# Mutating a nanobody against DHF18_02520

The target is the nucleoid-associated protein DHF18_02520 from Bacillota.

Target sequence: MKARIPGAQQGGSANMMKKIQEMQEEMARVQQEVEETAFSASAGGGAVEVTVNGRHEAVSIKMAPEIIDPEEPEMLEDLIIAAFNESVRKANDAMEQGMERAKGGLSIPGLF

Starting nanobody, numbered sequentially along the chain: QVQLVESGGGLAKPGGSLRLSCVATGTFDSILVMGWYRQAPGKDRELVAEIFRRGKTLYADSVKGRFTISRDDAKNAVYLQMSDLKSEDTAVYYCNIEARRERGGTKDVDQYWGQGTRVTVSS

This is the structural model for those sequences.
């Protein structure tokens, strides 16, 4: 069941609906922009860098030769995981901030 | 709680030497990376040197051949031997440790920072 917009009136209702549509279009634009943006993070003082996009897909992994040790692969694995997880946190933060800005200043009673 | 205790900073003349020390205490998993960063006035913090668990090292180009990093795993300590000091080495030096953290099935790395120790190189 679709919620009614409280207080809908002739001219005011048309203006509110236009603002809602503009907000939704901006949110969609921001989502696509963030999904296509690269987010990078490092671990080991920059020895490992992982880049993801806003869909959390890995774009690249870069490693300093000094961290590549066949006798201790677990350290490299730990640093890759840490850099990957931090890059994903950055992507999530960017999405949240972008959505908050796209909503900025518009309060829509009953829409939720 | 993890605590890093730094020492060894101070005043040096150009060409002189200093030895920085940092000891980690508290509850943490294995230390993966120990290192030193520095921040000069008006500049961003930059990596100086780091040492990995099996002893591999990485140095900033500006300090190669002059600084030597080492670690003592029995004490959870990291050291920076600074030789042939130059005025551009003047900065606050920060100890950094990256330690494994396993929580809720997720592997992560926590970073810990010291309060910093000042190194001043002047005539």

Every structure and every change in binding described here is computed, not measured.

## Step 1

Problem: The starting nanobody is our template, the design to beat. What do R54K in CDR2 and D108T in CDR3 do to it?

Solution: Predicted binding is essentially unchanged, so the template stays. R54 forms salt bridges with target D69 and E71, whereas the lysine only rests against target E72. Threonine at 108 gives up a salt bridge to target R89. These charge pairs seem dispensable, perhaps because water competes well for exposed charges.

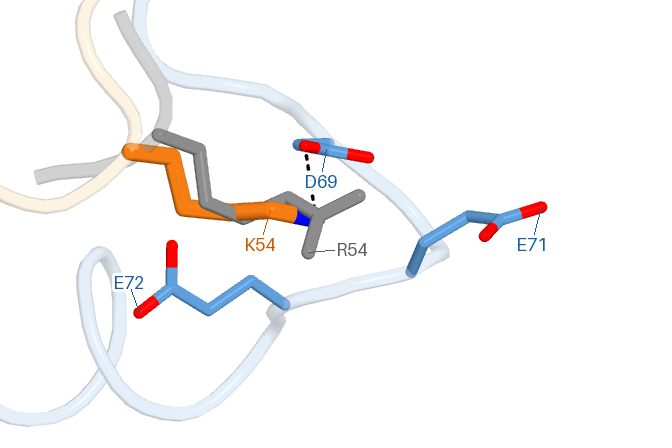
R54K beside target D69, E71 and E72, with the old side chain gray, the new one orange and the target's residues blue. Each close-up shows one of several predicted models, with close polar atoms joined by dashes; a bond that most other predictions lack is treated as absent in the text.

## Step 2

Problem: How does the template respond to E50D, K56R and L58K, all in CDR2?

Solution: Computed binding holds level, and none is kept. R56 gains a salt bridge to target D69 and a hydrogen bond to the target's I68 backbone, while K58 settles against target A64 and E66. The shorter D50, however, loses a hydrogen bond to the target's G45 backbone. Gains and losses may cancel.

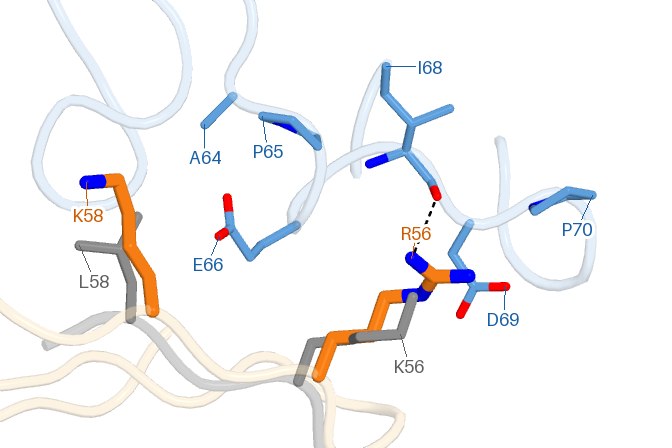
K56R and L58K with target A64, E66, I68 and D69.

## Step 3

Problem: What happens with L32F in CDR1 plus F52M and R54F in CDR2?

Solution: Predicted affinity is far lower, and we keep the template. There, L32 lies against target M75 and D78, F52 against target A47 and I67, and R54 among acidic side chains. The variant has no reliable pose, so we can only suspect that the mutations spoil the hydrophobic fit or put an unwelcome ring among charges.

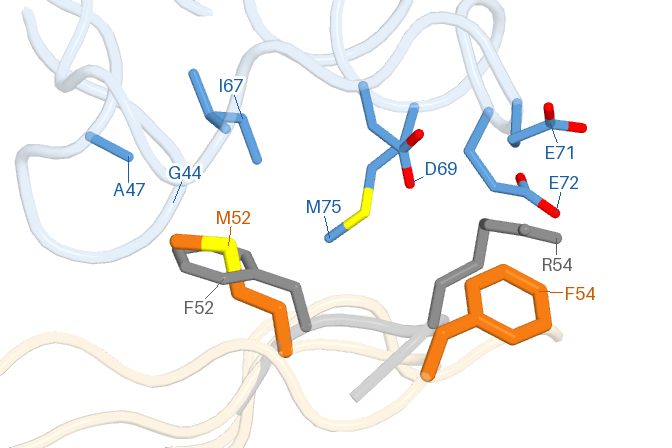
F52M and R54F with target A47, I67, D69, E71 and E72.

## Step 4

Problem: Does the conservative CDR2 pair F52Y and R53K make a difference?

Solution: The variant underperforms in silico and is set aside. Tyrosine adds a hydroxyl where F52 meets nonpolar target A47 and I67, and lysine replaces an arginine paired with target E72. Burying a hydroxyl could be costly, but the modelled complex is too uncertain to show which mutation matters.

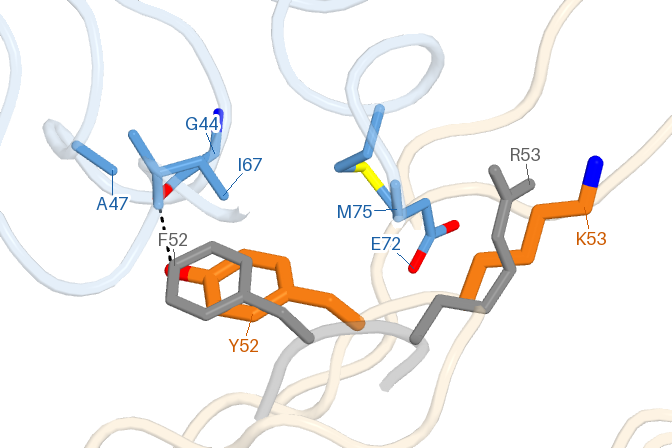
F52Y and R53K with target A47, I67 and E72.

## Step 5

Problem: What follows from R53V and L58M in CDR2 together with K107R in CDR3?

Solution: Computed binding goes up, and all three enter the template. V53 trades a salt bridge for packing against target E72 and M75. M58 lies on target A64 and E66, which leucine only grazes. K107 packs against target I81; arginine does too, while adding salt bridges to target E77 and D78 and a hydrogen bond to the target's E74 backbone. Its broad guanidinium group plausibly suits this acidic helix, though the three mutations share the credit. Binder D108 loses its bridge to target R89 along the way.

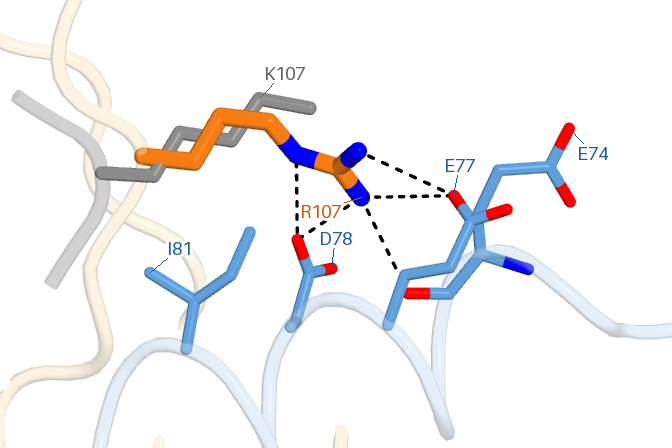
K107R with target E74, E77, D78 and I81.

## Step 6

Problem: Where do R54G in CDR2 and E102I and Q111E in CDR3 take us?

Solution: Predicted binding is stronger, making this the new template. Glycine surrenders the salt bridges of R54 to target D69 and E71 and hardly reaches the target. Positions 102 and 111 make no lasting contact before or after. The contacts do not explain the gain, although glycine might let CDR2 turn more comfortably.

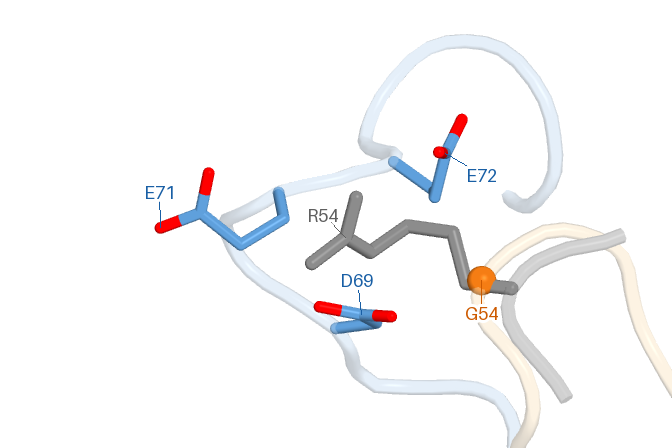
R54G with target D69, E71 and E72.

## Step 7

Problem: How do V33F in CDR1, V53Y in CDR2 and E98M in CDR3 fare?

Solution: Computed binding goes down sharply, and the template stands. V33 sits just within reach of target G44 and L79, and V53 against target E72 and M75, so rings may crowd both sites. Methionine also cannot reproduce the hydrogen bonds from E98 to the target backbone at G44 and G45. No dependable pose emerges to test these ideas.

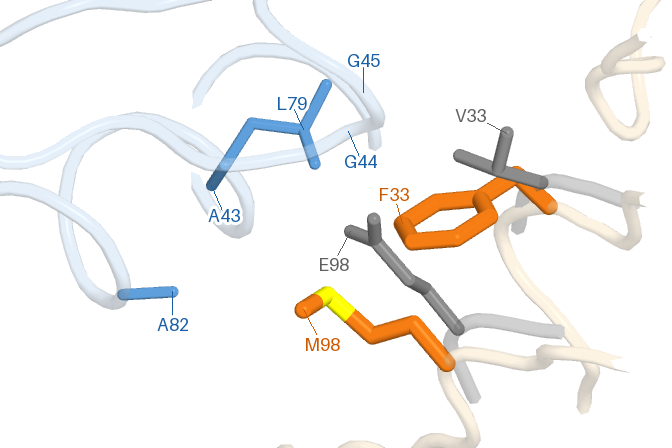
E98M and V33F with target G44, G45 and L79.

## Step 8

Problem: What does K56R in CDR2 do when paired with R101H in CDR3?

Solution: The pair outperforms the template in silico and is carried forward. K56 merely leans on target E66. Arginine keeps that contact, hydrogen-bonds to the target's I68 backbone and forms a salt bridge with target D69. Position 101 has no stable contact either way, making R56 the likelier contributor, though it is not tested alone. Meanwhile, binder R107 leaves target I81 and swaps its backbone bond to target E74 for a salt bridge.

Unlike in step 2, E50 is intact and R54 no longer competes for target D69, which may explain the different outcome.

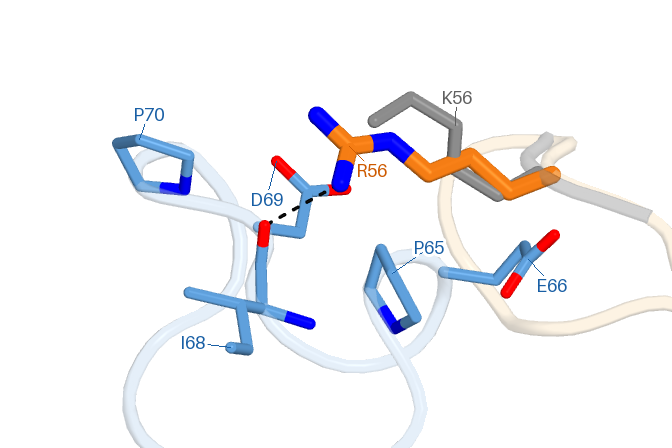
K56R with target E66, I68 and D69.

## Step 9

Problem: What is the effect of F52N and V53L in CDR2 with E98L in CDR3?

Solution: Predicted affinity is much lower, so all three are dropped. Polar asparagine replaces a ring that now covers target A47, I67 and M75. Leucine adds bulk at 53 and, at 98, cannot make the side-chain hydrogen bonds to target G44 and G45. Any of these could be responsible, as the variant cannot be placed with confidence.

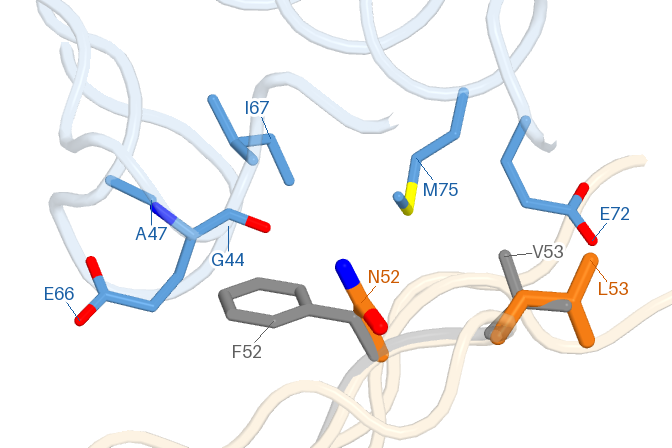
F52N and V53L, laid onto the template's pose, with target A47, I67, E72 and M75.

## Step 10

Problem: What about F52V and T57I in CDR2 alongside V109L in CDR3?

Solution: The variant underperforms badly in silico, leaving the template in place. In the template, T57 only brushes target E66, V109 rests on target D78, and F52 spans the hydrophobic patch. Valine is nonpolar but probably too short to replace that ring. This remains an inference, since the new pose is unresolved.

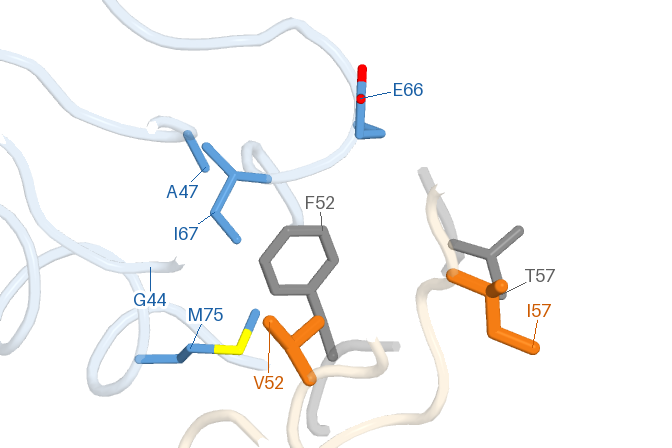
F52V and T57I with target A47, E66, I67 and M75.

## Step 11

Problem: How does V53Y in CDR2 behave with E98T in CDR3?

Solution: Predicted binding is weaker, and neither is adopted. Y53 touches target E72 but loses valine's contact with target M75. T98 sits against target G44 without glutamate's hydrogen bonds. Binder Y37 picks up a bond to the target's G45 backbone, but binder R56 loses its salt bridge to target D69. The new contacts apparently do not repay the losses.

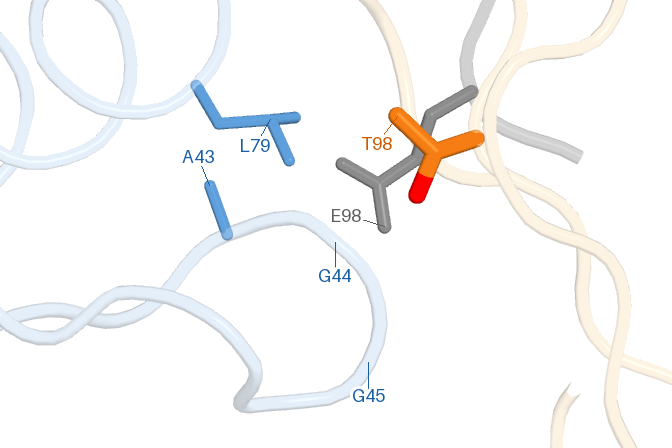
E98T with target A43, G44 and G45.

## Step 12

Problem: What comes of M58H in CDR2 with R107S and V109S in CDR3?

Solution: Computed binding goes down steeply, and the template is retained. Serine has neither the charge nor the reach to pair with target E74, E77 and D78 as R107 does. The packing of V109 on target D78 and M58 on target A64 and E66 is also at stake. The lost charge is a natural suspect, but there is no trustworthy pose to check.

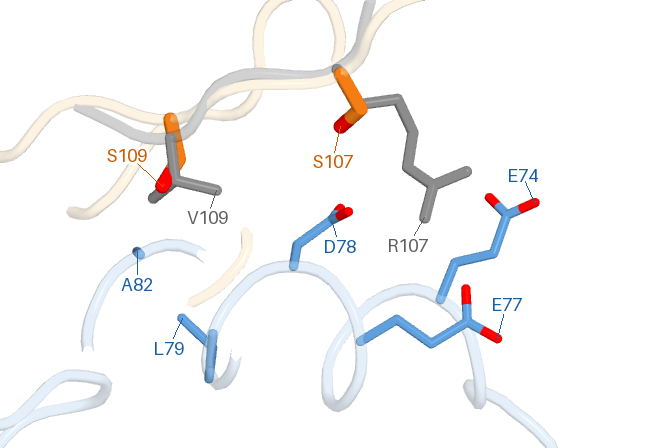
R107S and V109S, laid onto the template's pose, with target E74, E77 and D78.

## Step 13

Problem: What if CDR2 takes three leucines, F52L, V53L and G54L?

Solution: Predicted affinity is far lower, so we stay with the template. L52 keeps target I67 and M75 but misses A47, L53 loses target M75, and L54 presses against acidic target E71 and E72. Binder R56 loses its bridge to target D69, and binder M58 slips off target A64. Although binder R100 gains a bridge to target E72, CDR2 seems to need particular shapes as well as hydrophobicity.

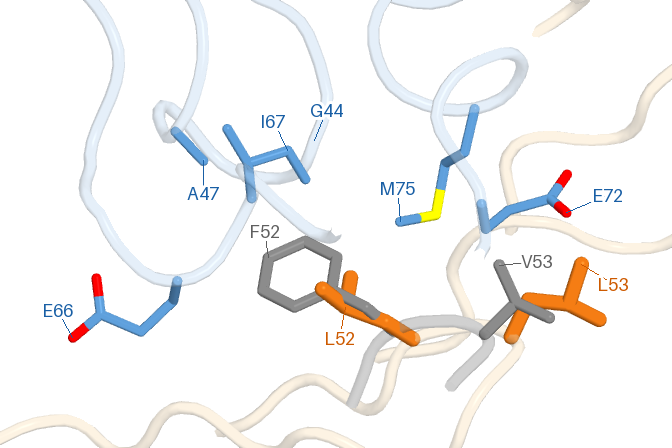
F52L and V53L with target A47, I67, E72 and M75.

## Step 14

Problem: What does V33I in CDR1 do together with G54R, which restores the original CDR2 arginine?

Solution: Predicted binding is much weaker, and both are discarded. I33 contacts target G44 and L79, just as valine does. R54 regains a salt bridge to target D69, but binder R56 loses its own, suggesting that the arginines compete. Binder E98 also loses its hydrogen bond to target G45, possibly nudged by the larger isoleucine.

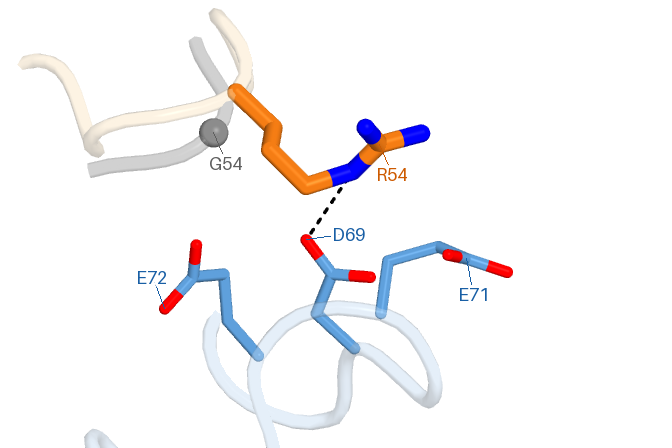
G54R with target D69, E71 and E72.

## Step 15

Problem: How do F52M and R56S in CDR2 combine with R107A in CDR3?

Solution: The variant underperforms by a wide margin in silico and is not kept. It removes the arginine that holds target I68 and D69 and the one facing target E74, E77 and D78, while a flexible chain replaces the F52 ring. The predicted complex is too doubtful to apportion blame.

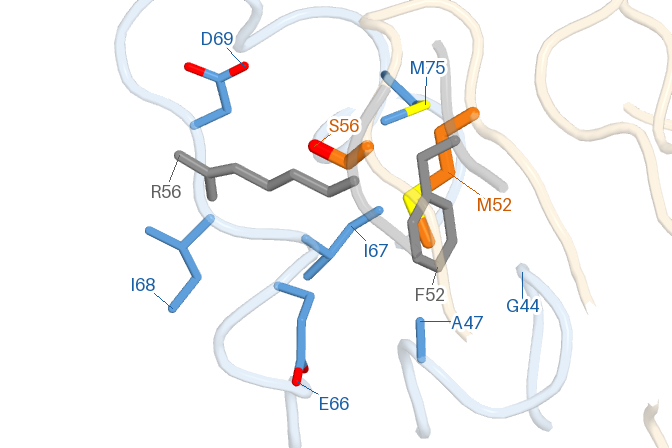
F52M and R56S with target A47, I67, I68, D69 and M75.

## Step 16

Problem: What happens when CDR2 receives V53G and R56H?

Solution: Computed binding goes down a long way, and the template is unchanged. Glycine leaves target E72 and M75 almost uncovered. H56 hydrogen-bonds to target D69 but lacks the salt bridge, the bond to the target's I68 backbone and the contact with target E66. Binder R107 also loses packing against target E74 and D78. Fresh contacts from binder F52, E98 and V109 apparently cannot compensate.

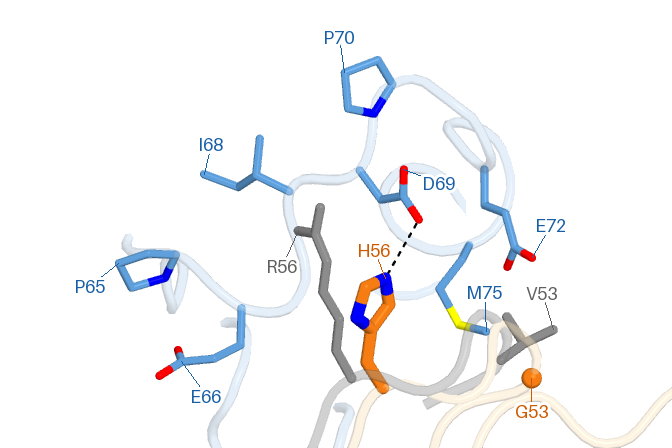
R56H and V53G with target E66, I68, D69, E72 and M75.

## What the predictions favor

The best design is the template from step 8, carrying R53V, R54G, K56R, L58M, R101H, E102I, K107R and Q111E. Its predicted binding is far stronger than the starting nanobody's, with moderate confidence in the modelled interface.

Final sequence: QVQLVESGGGLAKPGGSLRLSCVATGTFDSILVMGWYRQAPGKDRELVAEIFVGGRTMYADSVKGRFTISRDDAKNAVYLQMSDLKSEDTAVYYCNIEARHIRGGTRDVDEYWGQGTRVTVSS

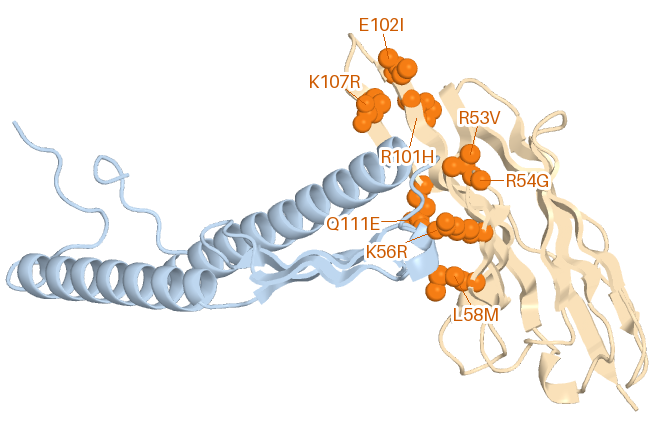
The whole final complex, with the target pale blue, the binder pale orange and the side chains that differ from the start as orange spheres.

The predictions favor a closely fitted hydrophobic center: binder F52 over target A47, I67 and M75, compact V53 beside target M75, and binder L32 and V33 against target M75 and L79, respectively. Binder M58 adds flexible packing on target A64 and E66.

Around that center, they favor well-placed arginines: binder R56 for target D69 and the I68 backbone, and binder R100 and R107 for the acidic helix carrying target E74, E77 and D78, with binder V109 packed alongside. Binder E98 supplies hydrogen bonds to the backbone of target G44 and G45.

Because the mutations come in groups, each preference is an inference. The predictions argue against replacing F52 or E98, enlarging V33, changing the size of V53, or shortening R56 or R107. With R56 in place, they favor glycine at binder position 54 over a bulky residue, even one that offers a salt bridge.